A protein surface that mixes acidic and basic side chains with small nonpolar patches poses an awkward chemical problem. A binder gains by covering the nonpolar atoms, but it must offer a partner to the polar groups that it strips of water along the way. The site considered here, on a LuxR family transcriptional regulator from Listeria, was such a surface.

The target sequence, possibly one domain of the protein: MNIDNICASKLKAIIISEIKNNHYETLRYVLFSEKDMTPFAVHLFWEDGNFIVNSRDERSYVVGKSFEFNSFEEAKEKFFRTLFLSVKRNRSDVEEGYQADYPSPLWQK

The starting minibinder, 65 residues long: EEEEEEILFRKQIKIETEDGEVYISIYIFRKGGEVYVDVYTQSDNANIRALARLIRRSLLRLLRQ

Modelled complex:
């Protein structure tokens, strides 16, 4: 079943609220806009009966595979886990003197 | 004024680890007559990240000789 605009807006609001609670506002994420070309973004969208979570590289190609979920709660858990790991990864890179994926207060002084 | 990127090569390498599959994305492109290499992974494993950095550096060195 297709997700309508009202349902998508409600689900976006849930995710955005949790982003604020986790202080992830400066992370790159894209909700329900699968063709968005933002580099390094973590995506959550609906496609062909499933919620999809994937990560993009500096050219907005999908890195690895797309994860499919029939449950919004499972997709949301994966989405936030992915954001958490991106913070951990970028912090580790900066601590070791390497360039982060992009600027963010979460891993810069 | 920036010139457009011309994609020369793009591939993902799958690496199987005890913790599952990880991927390293390799992207080689030309811009302004110069060749560039981007290598990316979503893995937070320190060894995989070090490997990705080595691949990038090695390819850049070989392609810019």
């Amino acid at each position: 079943m297709n997700i309508d605009n009202i349902c998508a807006s409600k689900l976006k609001a849930i995710i955005i609220s949790e982003i604020k609670n986790n202080h992830y506002e400066t992370l790159r994420y894209v909700l329900f806009s699968e063709k968005d070309m933002t580099p390094f973004a973590v995506h959550l969208f609906w496609e062909d009966g499933n919620f999809i979570v994937n990560s993009r590289d500096e050219r907005s190609y999908v890195v690895g595979k797309s994860f499919e979920f029939n449950s919004f709660e499972e997709a949301k858990e994966k989405f936030f886990r992915t954001l958490f790991l991106s913070v951990k990864r970028n912090r580790s890179d900066v601590e070791e003197g390497y360039q982060a994926d992009y600027p963010s207060p979460l891993w810069q002084k | 004024e920036e010139e457009e990127e011309e994609i020369l090569f793009r591939k993902q390498i799958k690496i199987e680890t005890e913790d599952g599959e990880v991927y390293i994305s390799i992207y080689i492109f030309r811009k302004g007559g110069e060749v560039y290499v981007d290598v990316y992974t979503q893995s937070d494993n320190a060894n995989i990240r070090a490997l990705a950095r080595l691949i990038r550096r090695s390819l850049l060195r070989l392609l810019r000789q």

All structures and effects on binding described here came from computational prediction, and none from an experiment. A script chose the mutations, and each variant was built on and compared with the working design, meaning the best so far. Mutations were carried forward only when the variant ranked better.

The first variant, Q42N, shortened a side chain in a binder loop and ranked better than the start. Gln42 had hydrogen-bonded to the target's Ser55, rested against Ser55 and Val63, and made a backbone hydrogen bond to Arg89. Asn42 gave up Ser55 but preserved the other contacts. The shorter amide may have fitted with less strain, although the contacts alone did not explain the gain. Q42N was carried forward.

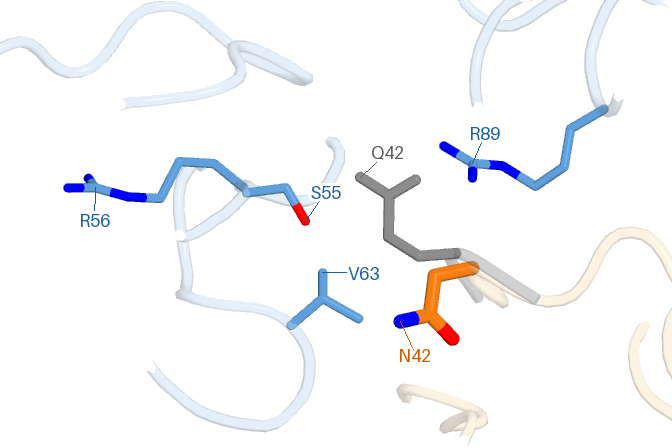
Q42N near target Ser55, Arg56, Val63 and Arg89, with the old side chain gray, the new one orange and the target residues blue. Here and below, any dashes link polar atoms that lie close in one sampled model; the text goes by what most predictions agree on, which may be fewer bonds.

Q12V in the binder's first strand, combined with S43W in the loop, was predicted to bind far more weakly. Gln12 had hydrogen-bonded to the backbone of target Val62 and Gly64 and lain against Val63, whereas Ser43 only grazed target Arg89. The variant could not be placed reliably. Valine has no side-chain hydrogen-bonding group and tryptophan needs much more room than serine, so either mutation could have been responsible.

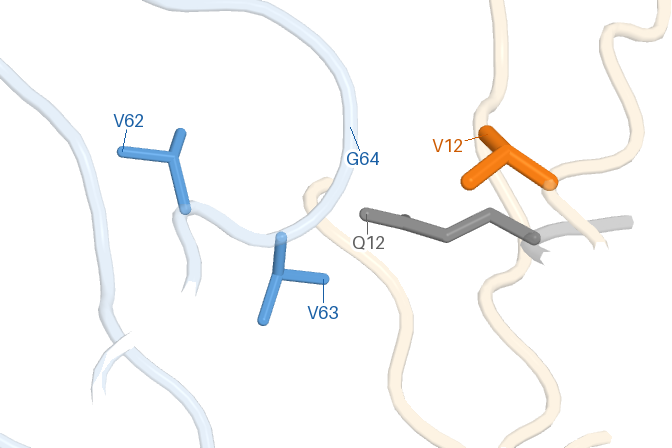
Q12V beside target Val62, Val63 and Gly64.

A variant carrying E5S, E21A, S25R and Y40I was far inferior by the score, and its position on the target was uncertain. It removed the binder's Glu5 salt bridge to target Arg59, the Ser25 hydrogen bond to target Asp57, and a marginal contact between Glu21 and target Lys65. It also removed Tyr40, which had covered the target's Phe40, Asp57 and Val63 while hydrogen-bonding to Arg89 and Asp101. Losing that ring was plausibly costly, but the four effects could not be separated.

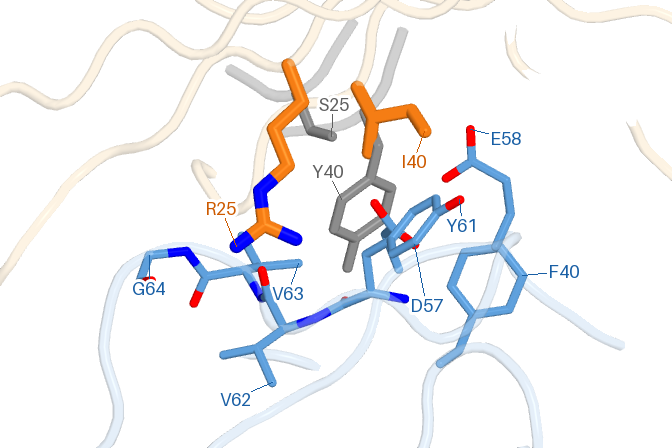
Y40I and S25R laid onto the earlier design's pose, near target residues including Phe40, Asp57 and Val63.

Together, D38S in the third strand and D44A in the loop were predicted to stabilize the complex. The binder's Asp38 had paired with target Arg59 but also sat close to the negative charge of target Glu58. Ser38 hydrogen-bonded to that glutamate, probably relieving a repulsion. Ala44 lost the aspartate's salt bridge to target Lys88 yet still lay against Lys88 and Arg89. Elsewhere in the binder, Glu21 gained a salt bridge to target Lys65, Tyr40 settled against target Asp101, and Asn42 lost its backbone hydrogen bond. Both mutations entered the working design.

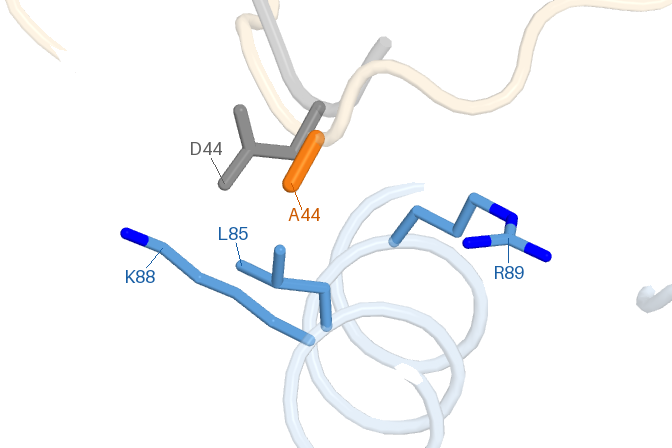
D44A beside target Leu85, Lys88 and Arg89.

Y23H, in the binder's second strand, ranked worse. Both rings lay against target Gly64, so no lost contact accounted for the result. Glycine leaves the backbone exposed, and the larger, less polar tyrosine ring may have covered it better.

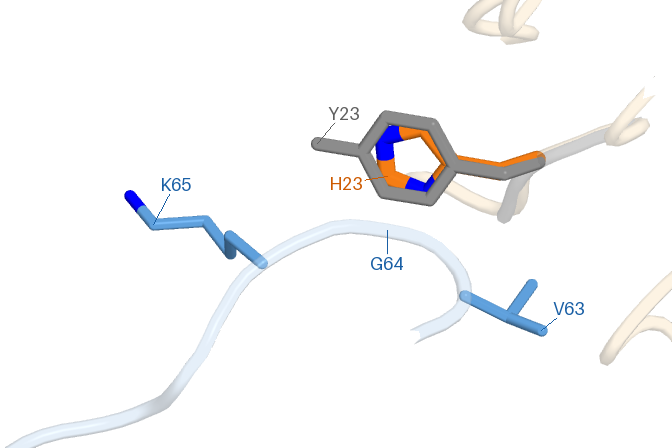
Y23H near target Val63, Gly64 and Lys65.

With E21D, in the same strand, the ranking was essentially unchanged. The shorter aspartate no longer held the salt bridge to target Lys65, which suggested that this pair contributed little. Exposed charges are often nearly as well satisfied by water as by each other. The working design kept Glu21.

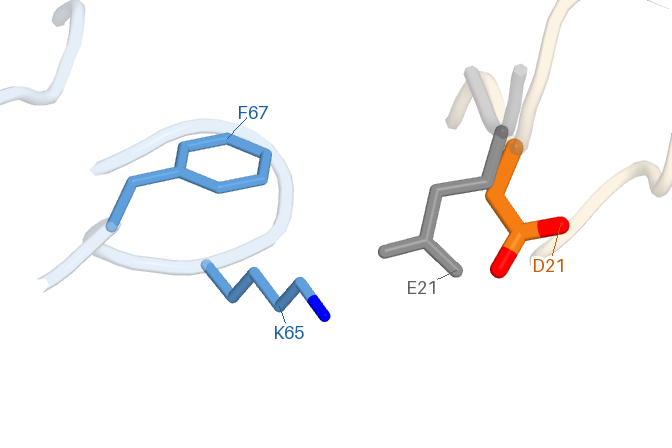
E21D near target Lys65 and Phe67.

Combining E21D with Y27F, F29Y and R64L also left the score about level. The bridge to target Lys65 disappeared again, while the binder's Phe27 lay against target Arg59 and Tyr61 just as tyrosine had. Binder Tyr29 only brushed Arg59, and position 64 in the binder's helix had no lasting contact in either form. The hydroxyl at position 27 thus seemed dispensable in this setting. None of the four was kept.

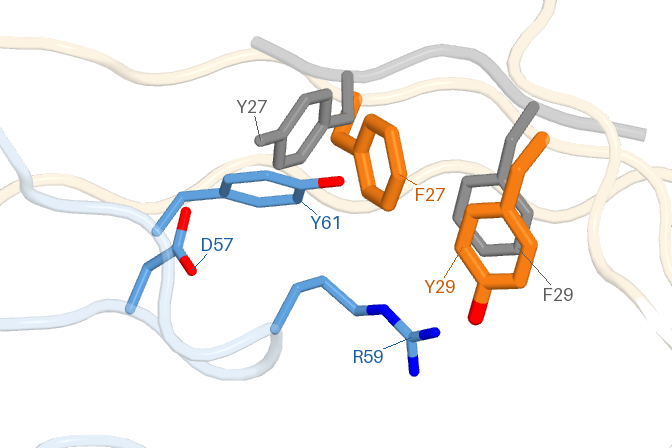
Y27F and F29Y beside target Asp57, Arg59 and Tyr61.

T41W, in the third strand, was predicted to destabilize the complex greatly. The binder's Thr41 had scarcely reached target Arg89, yet with tryptophan no dependable arrangement of the two proteins emerged. The indole may have crowded the interface, or the strand may have missed threonine, which favors extended backbone. Little contact evidently did not mean freedom to mutate.

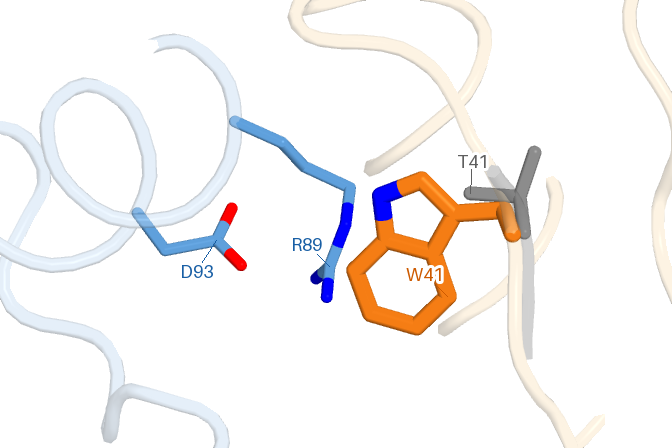
T41W near target Arg89 and Asp93.

The pair Q12E and Y40M ranked far worse and gave no trustworthy model of the complex. Glutamate lacks the amide hydrogens that the binder's Gln12 could offer to the target backbone. Methionine is nonpolar, but has neither the flat ring nor the hydroxyl with which Tyr40 had engaged target Phe40, Arg89 and Asp101. Both losses may have contributed.

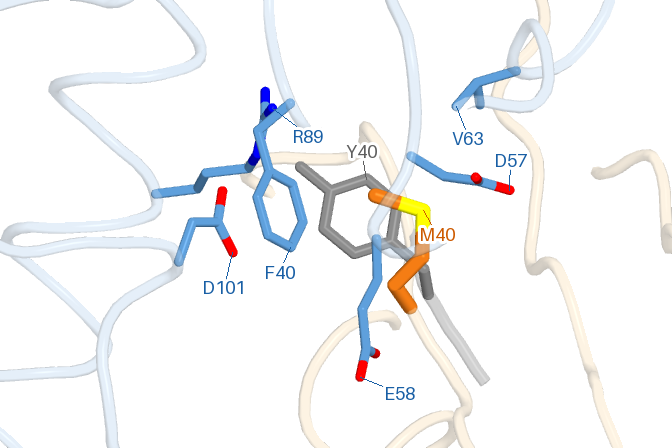
Y40M among target residues including Phe40, Asp57, Arg89 and Asp101.

F29Y alone made no appreciable difference to predicted binding. Either ring at this second-strand position rested on target Arg59, and the added hydroxyl found no hydrogen-bonding partner on the target. Phe29 stayed in the working design.

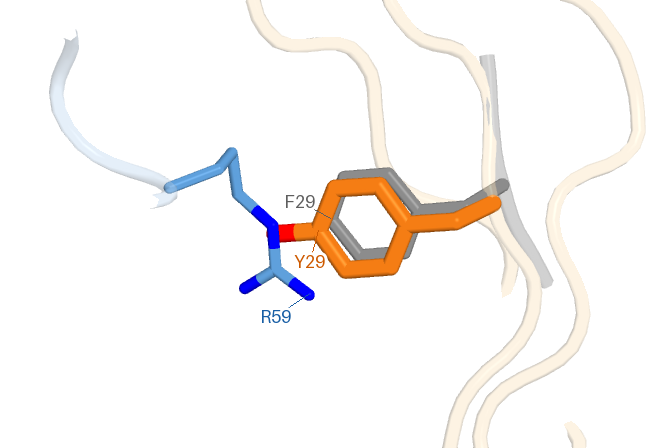
F29Y beside target Arg59.

Y27V, nearby on that strand, was superior by the score. Valine maintained the contacts with target Arg59 and Tyr61 despite its smaller size. Around it, binder Ser25 regained a hydrogen bond to target Asp57 and Asn42 its backbone bond to target Arg89, while Tyr40 let go of target Asp101. Valine's preference for strands, or a small shift in how the binder sat, might explain the gain. Val27 was carried forward.

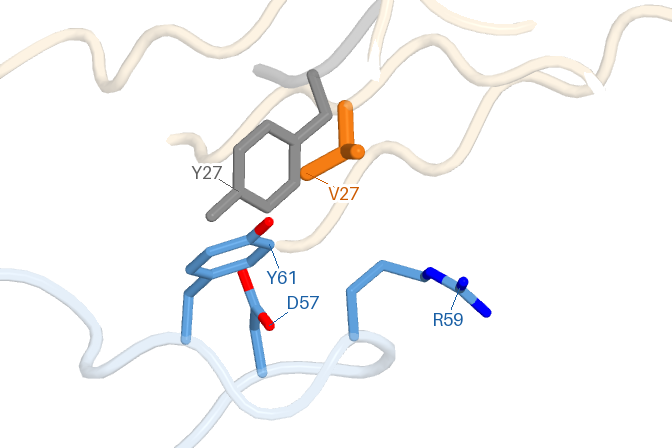
Y27V near target Asp57, Arg59 and Tyr61.

Two first-strand mutations, R10K and Q12K, gave a variant predicted to bind much more weakly. Lys10 hardly reached target Tyr61, on which the arginine had rested. Lys12 held the hydrogen bond to the backbone of target Gly64 but lost Val62 and Val63. The hydrogen bonds just regained by binder Ser25 and Asn42 vanished, as did the contact of Ser38 with target Arg59, although Tyr40 recovered target Asp101. Lysine's single amino group seemed a poor replacement for a planar guanidinium or amide.

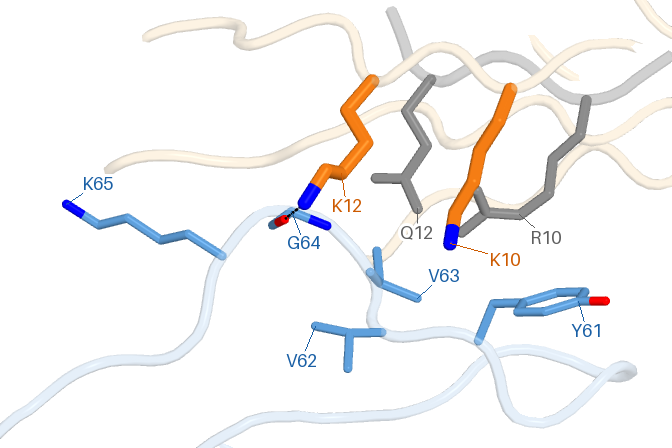
Q12K and R10K along the target stretch from Tyr61 to Lys65.

The variant with Q12L, Y23Q, S38V and R53V was far inferior by the score, and no reliable binding geometry was found. Three polar binder residues had become nonpolar: Gln12, which bonded to the target backbone, Ser38, which bonded to target Glu58, and Arg53, which paired with target Asp93 and leaned on Tyr98. The ring over target Gly64 was gone too, so no single cause could be assigned.

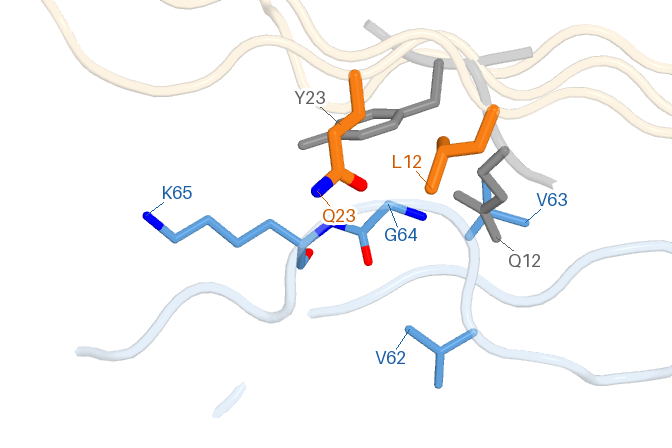
Q12L and Y23Q near target Val62, Val63, Gly64 and Lys65.

Q12E by itself ranked far worse, isolating the importance of this binder position. Glutamate retained a hydrogen bond to the backbone of target Gly64 but lost the bond to Val62 and the contact with Val63, while binder Ser38 gained contact with target Glu58. Since glutamate and glutamine have nearly the same shape, the likely cause was chemical. An amide both donates and accepts hydrogen bonds, whereas a carboxylate only accepts them and is costly to remove from water.

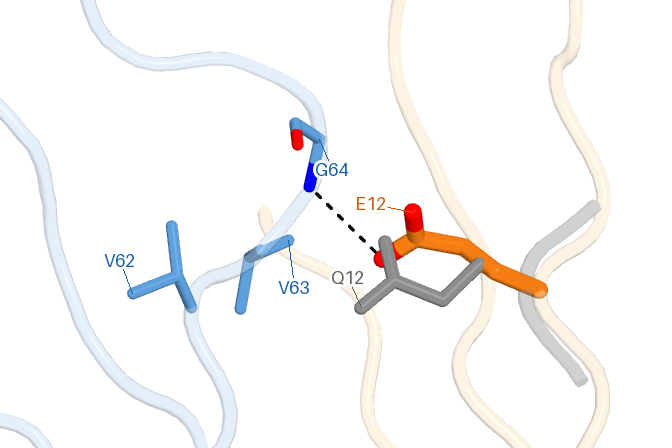
Q12E beside target Val62, Val63 and Gly64.

A variant combining F9E, S25V, V27Y and Y36D was predicted to bind more tightly. Binder positions 9 and 36 had no persistent target contact before or after. Val25 gave up serine's hydrogen bond to target Asp57, and the restored Tyr27 now made one, lying against Asp57 and Arg59. The binder's Arg10 gained a salt bridge to Asp57 and a hydrogen bond to the backbone of target Val62, which Gln12 released. Binder Ile7 came to rest on Arg59 as Phe29 and Ser38 ceased to do so.

Tyrosine at position 27 had earlier lost to valine, so its value probably depended on its neighbors, though no mutation here could be credited alone. All four joined the working design.

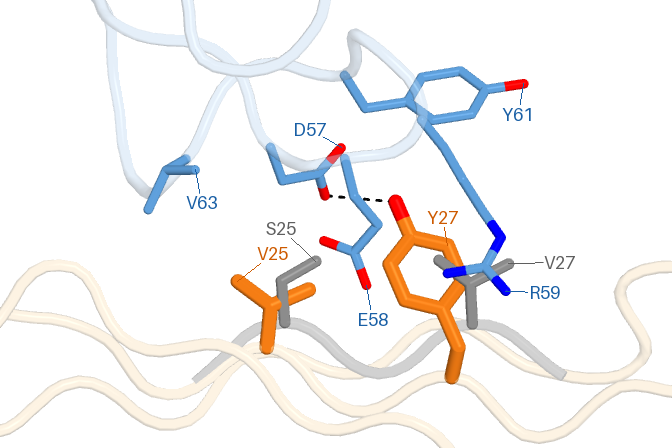
V27Y and S25V near target Asp57, Glu58, Arg59, Tyr61 and Val63.

Q12R, V25Y, Y27F and R49Y were together predicted to destabilize the complex severely, leaving its geometry unresolved. Phenylalanine could not supply the Tyr27 hydrogen bond to target Asp57, and positions 12 and 25 both became bulkier. In the binder's helix, Arg49 had paired with target Asp93 while lying near the like-charged Arg89, so tyrosine removed an attraction along with a possible repulsion. Replacing Gln12 might have been enough to explain the result.

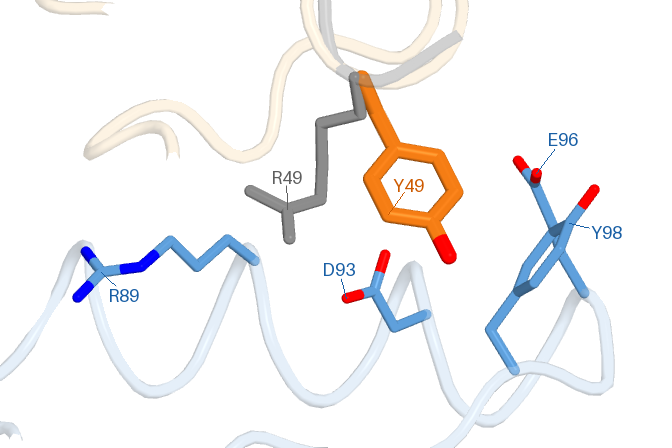
R49Y laid onto the earlier design's pose, near target Arg89, Asp93, Glu96 and Tyr98.

N42K with R53H ranked worse. Lys42 kept contact with target Val63, reached Ser55 and made a backbone hydrogen bond to Arg89. His53 remained against target Tyr98 but exchanged the salt bridge to Asp93 for a hydrogen bond. Binder Val25 gained contact with Val63, and Ser38 lost a hydrogen bond to target Arg59. Either the lost charge pair or the longer loop side chain could have outweighed the additions.

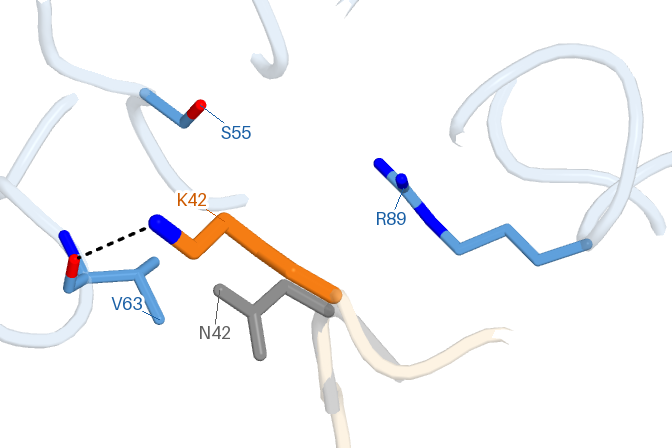
N42K beside target Ser55, Val63 and Arg89.

The combination V37A, Y40W, R61K and L63I scored about the same as the working design and was not adopted. Of these binder positions, only 40 made steady contact with the target. Tryptophan covered target Phe40, Asp57 and Val63 as tyrosine had, extended onto Arg89 and Asp101, and hydrogen-bonded to Asp101 in place of Arg89. Binder Tyr23 also reached Val63. The site apparently accepted another large aromatic side chain with a hydrogen-bond donor.

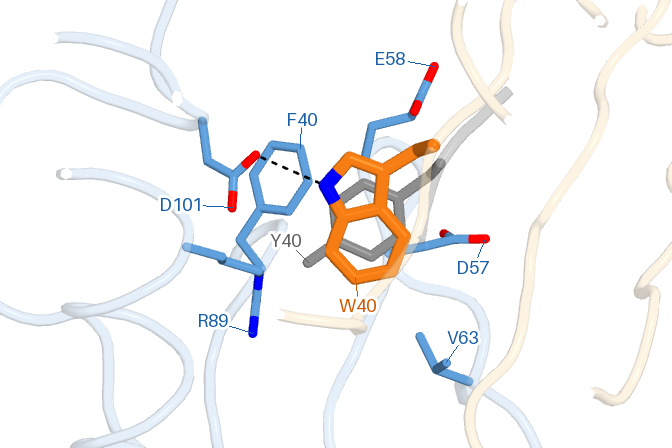
Y40W among target Phe40, Asp57, Glu58, Val63, Arg89 and Asp101.

E5D and N42Q, both in binder loops, produced a variant that was inferior by the score. Asp5 preserved the salt bridge to target Arg59 and also lay against it. Gln42 hydrogen-bonded to target Ser55 again and engaged Arg89. Binder Tyr40 regained target Asp101 and Val25 met target Val63, but Ser38 lost its hydrogen bond to Arg59. These mostly added contacts did not explain the decline, although it agreed with the earlier preference for asparagine at position 42.

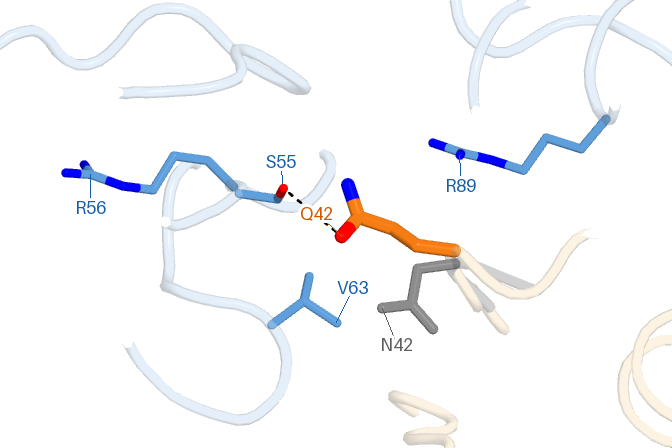
N42Q near target Ser55, Arg56, Val63 and Arg89.

The best design overall was the one produced by F9E, S25V, V27Y and Y36D. It ranked far better than the start and had a confidently predicted interface. Because position 27 had returned to tyrosine, its net mutations were F9E, S25V, Y36D, D38S, Q42N and D44A.

Its sequence: EEEEEEILERKQIKIETEDGEVYIVIYIFRKGGEVDVSVYTNSANANIRALARLIRRSLLRLLRQ

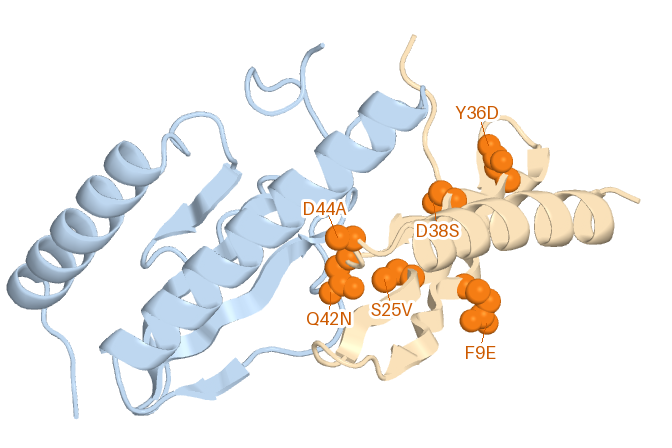
The whole final complex, with the target pale blue, the binder pale orange and the side chains that differ from the start as orange spheres.

The predictions favored a binder with glutamine at position 12, facing the target's loop backbone at Gly64, and a large aromatic hydrogen-bond donor at position 40, covering target Phe40, Asp57 and Val63. Tyrosine was preferred to histidine at position 23, and the short asparagine to glutamine at position 42. Small neutral residues were favored as a pair at positions 38 and 44. In the best design, binder Arg10 and Tyr27 shared target Asp57, binder Glu5 and Ile7 met target Arg59, and binder Arg49 and Arg53 paired with target Asp93, though their separate contributions were not established.

The clearest things to avoid were a negative charge at binder position 12, where every replacement tried belonged to a far worse variant, and tryptophan at position 41. With less certainty, because the mutations came in groups, the predictions also disfavored a nonaromatic residue at position 40, an acid beside target Glu58, and the loss of the arginines facing target Asp93.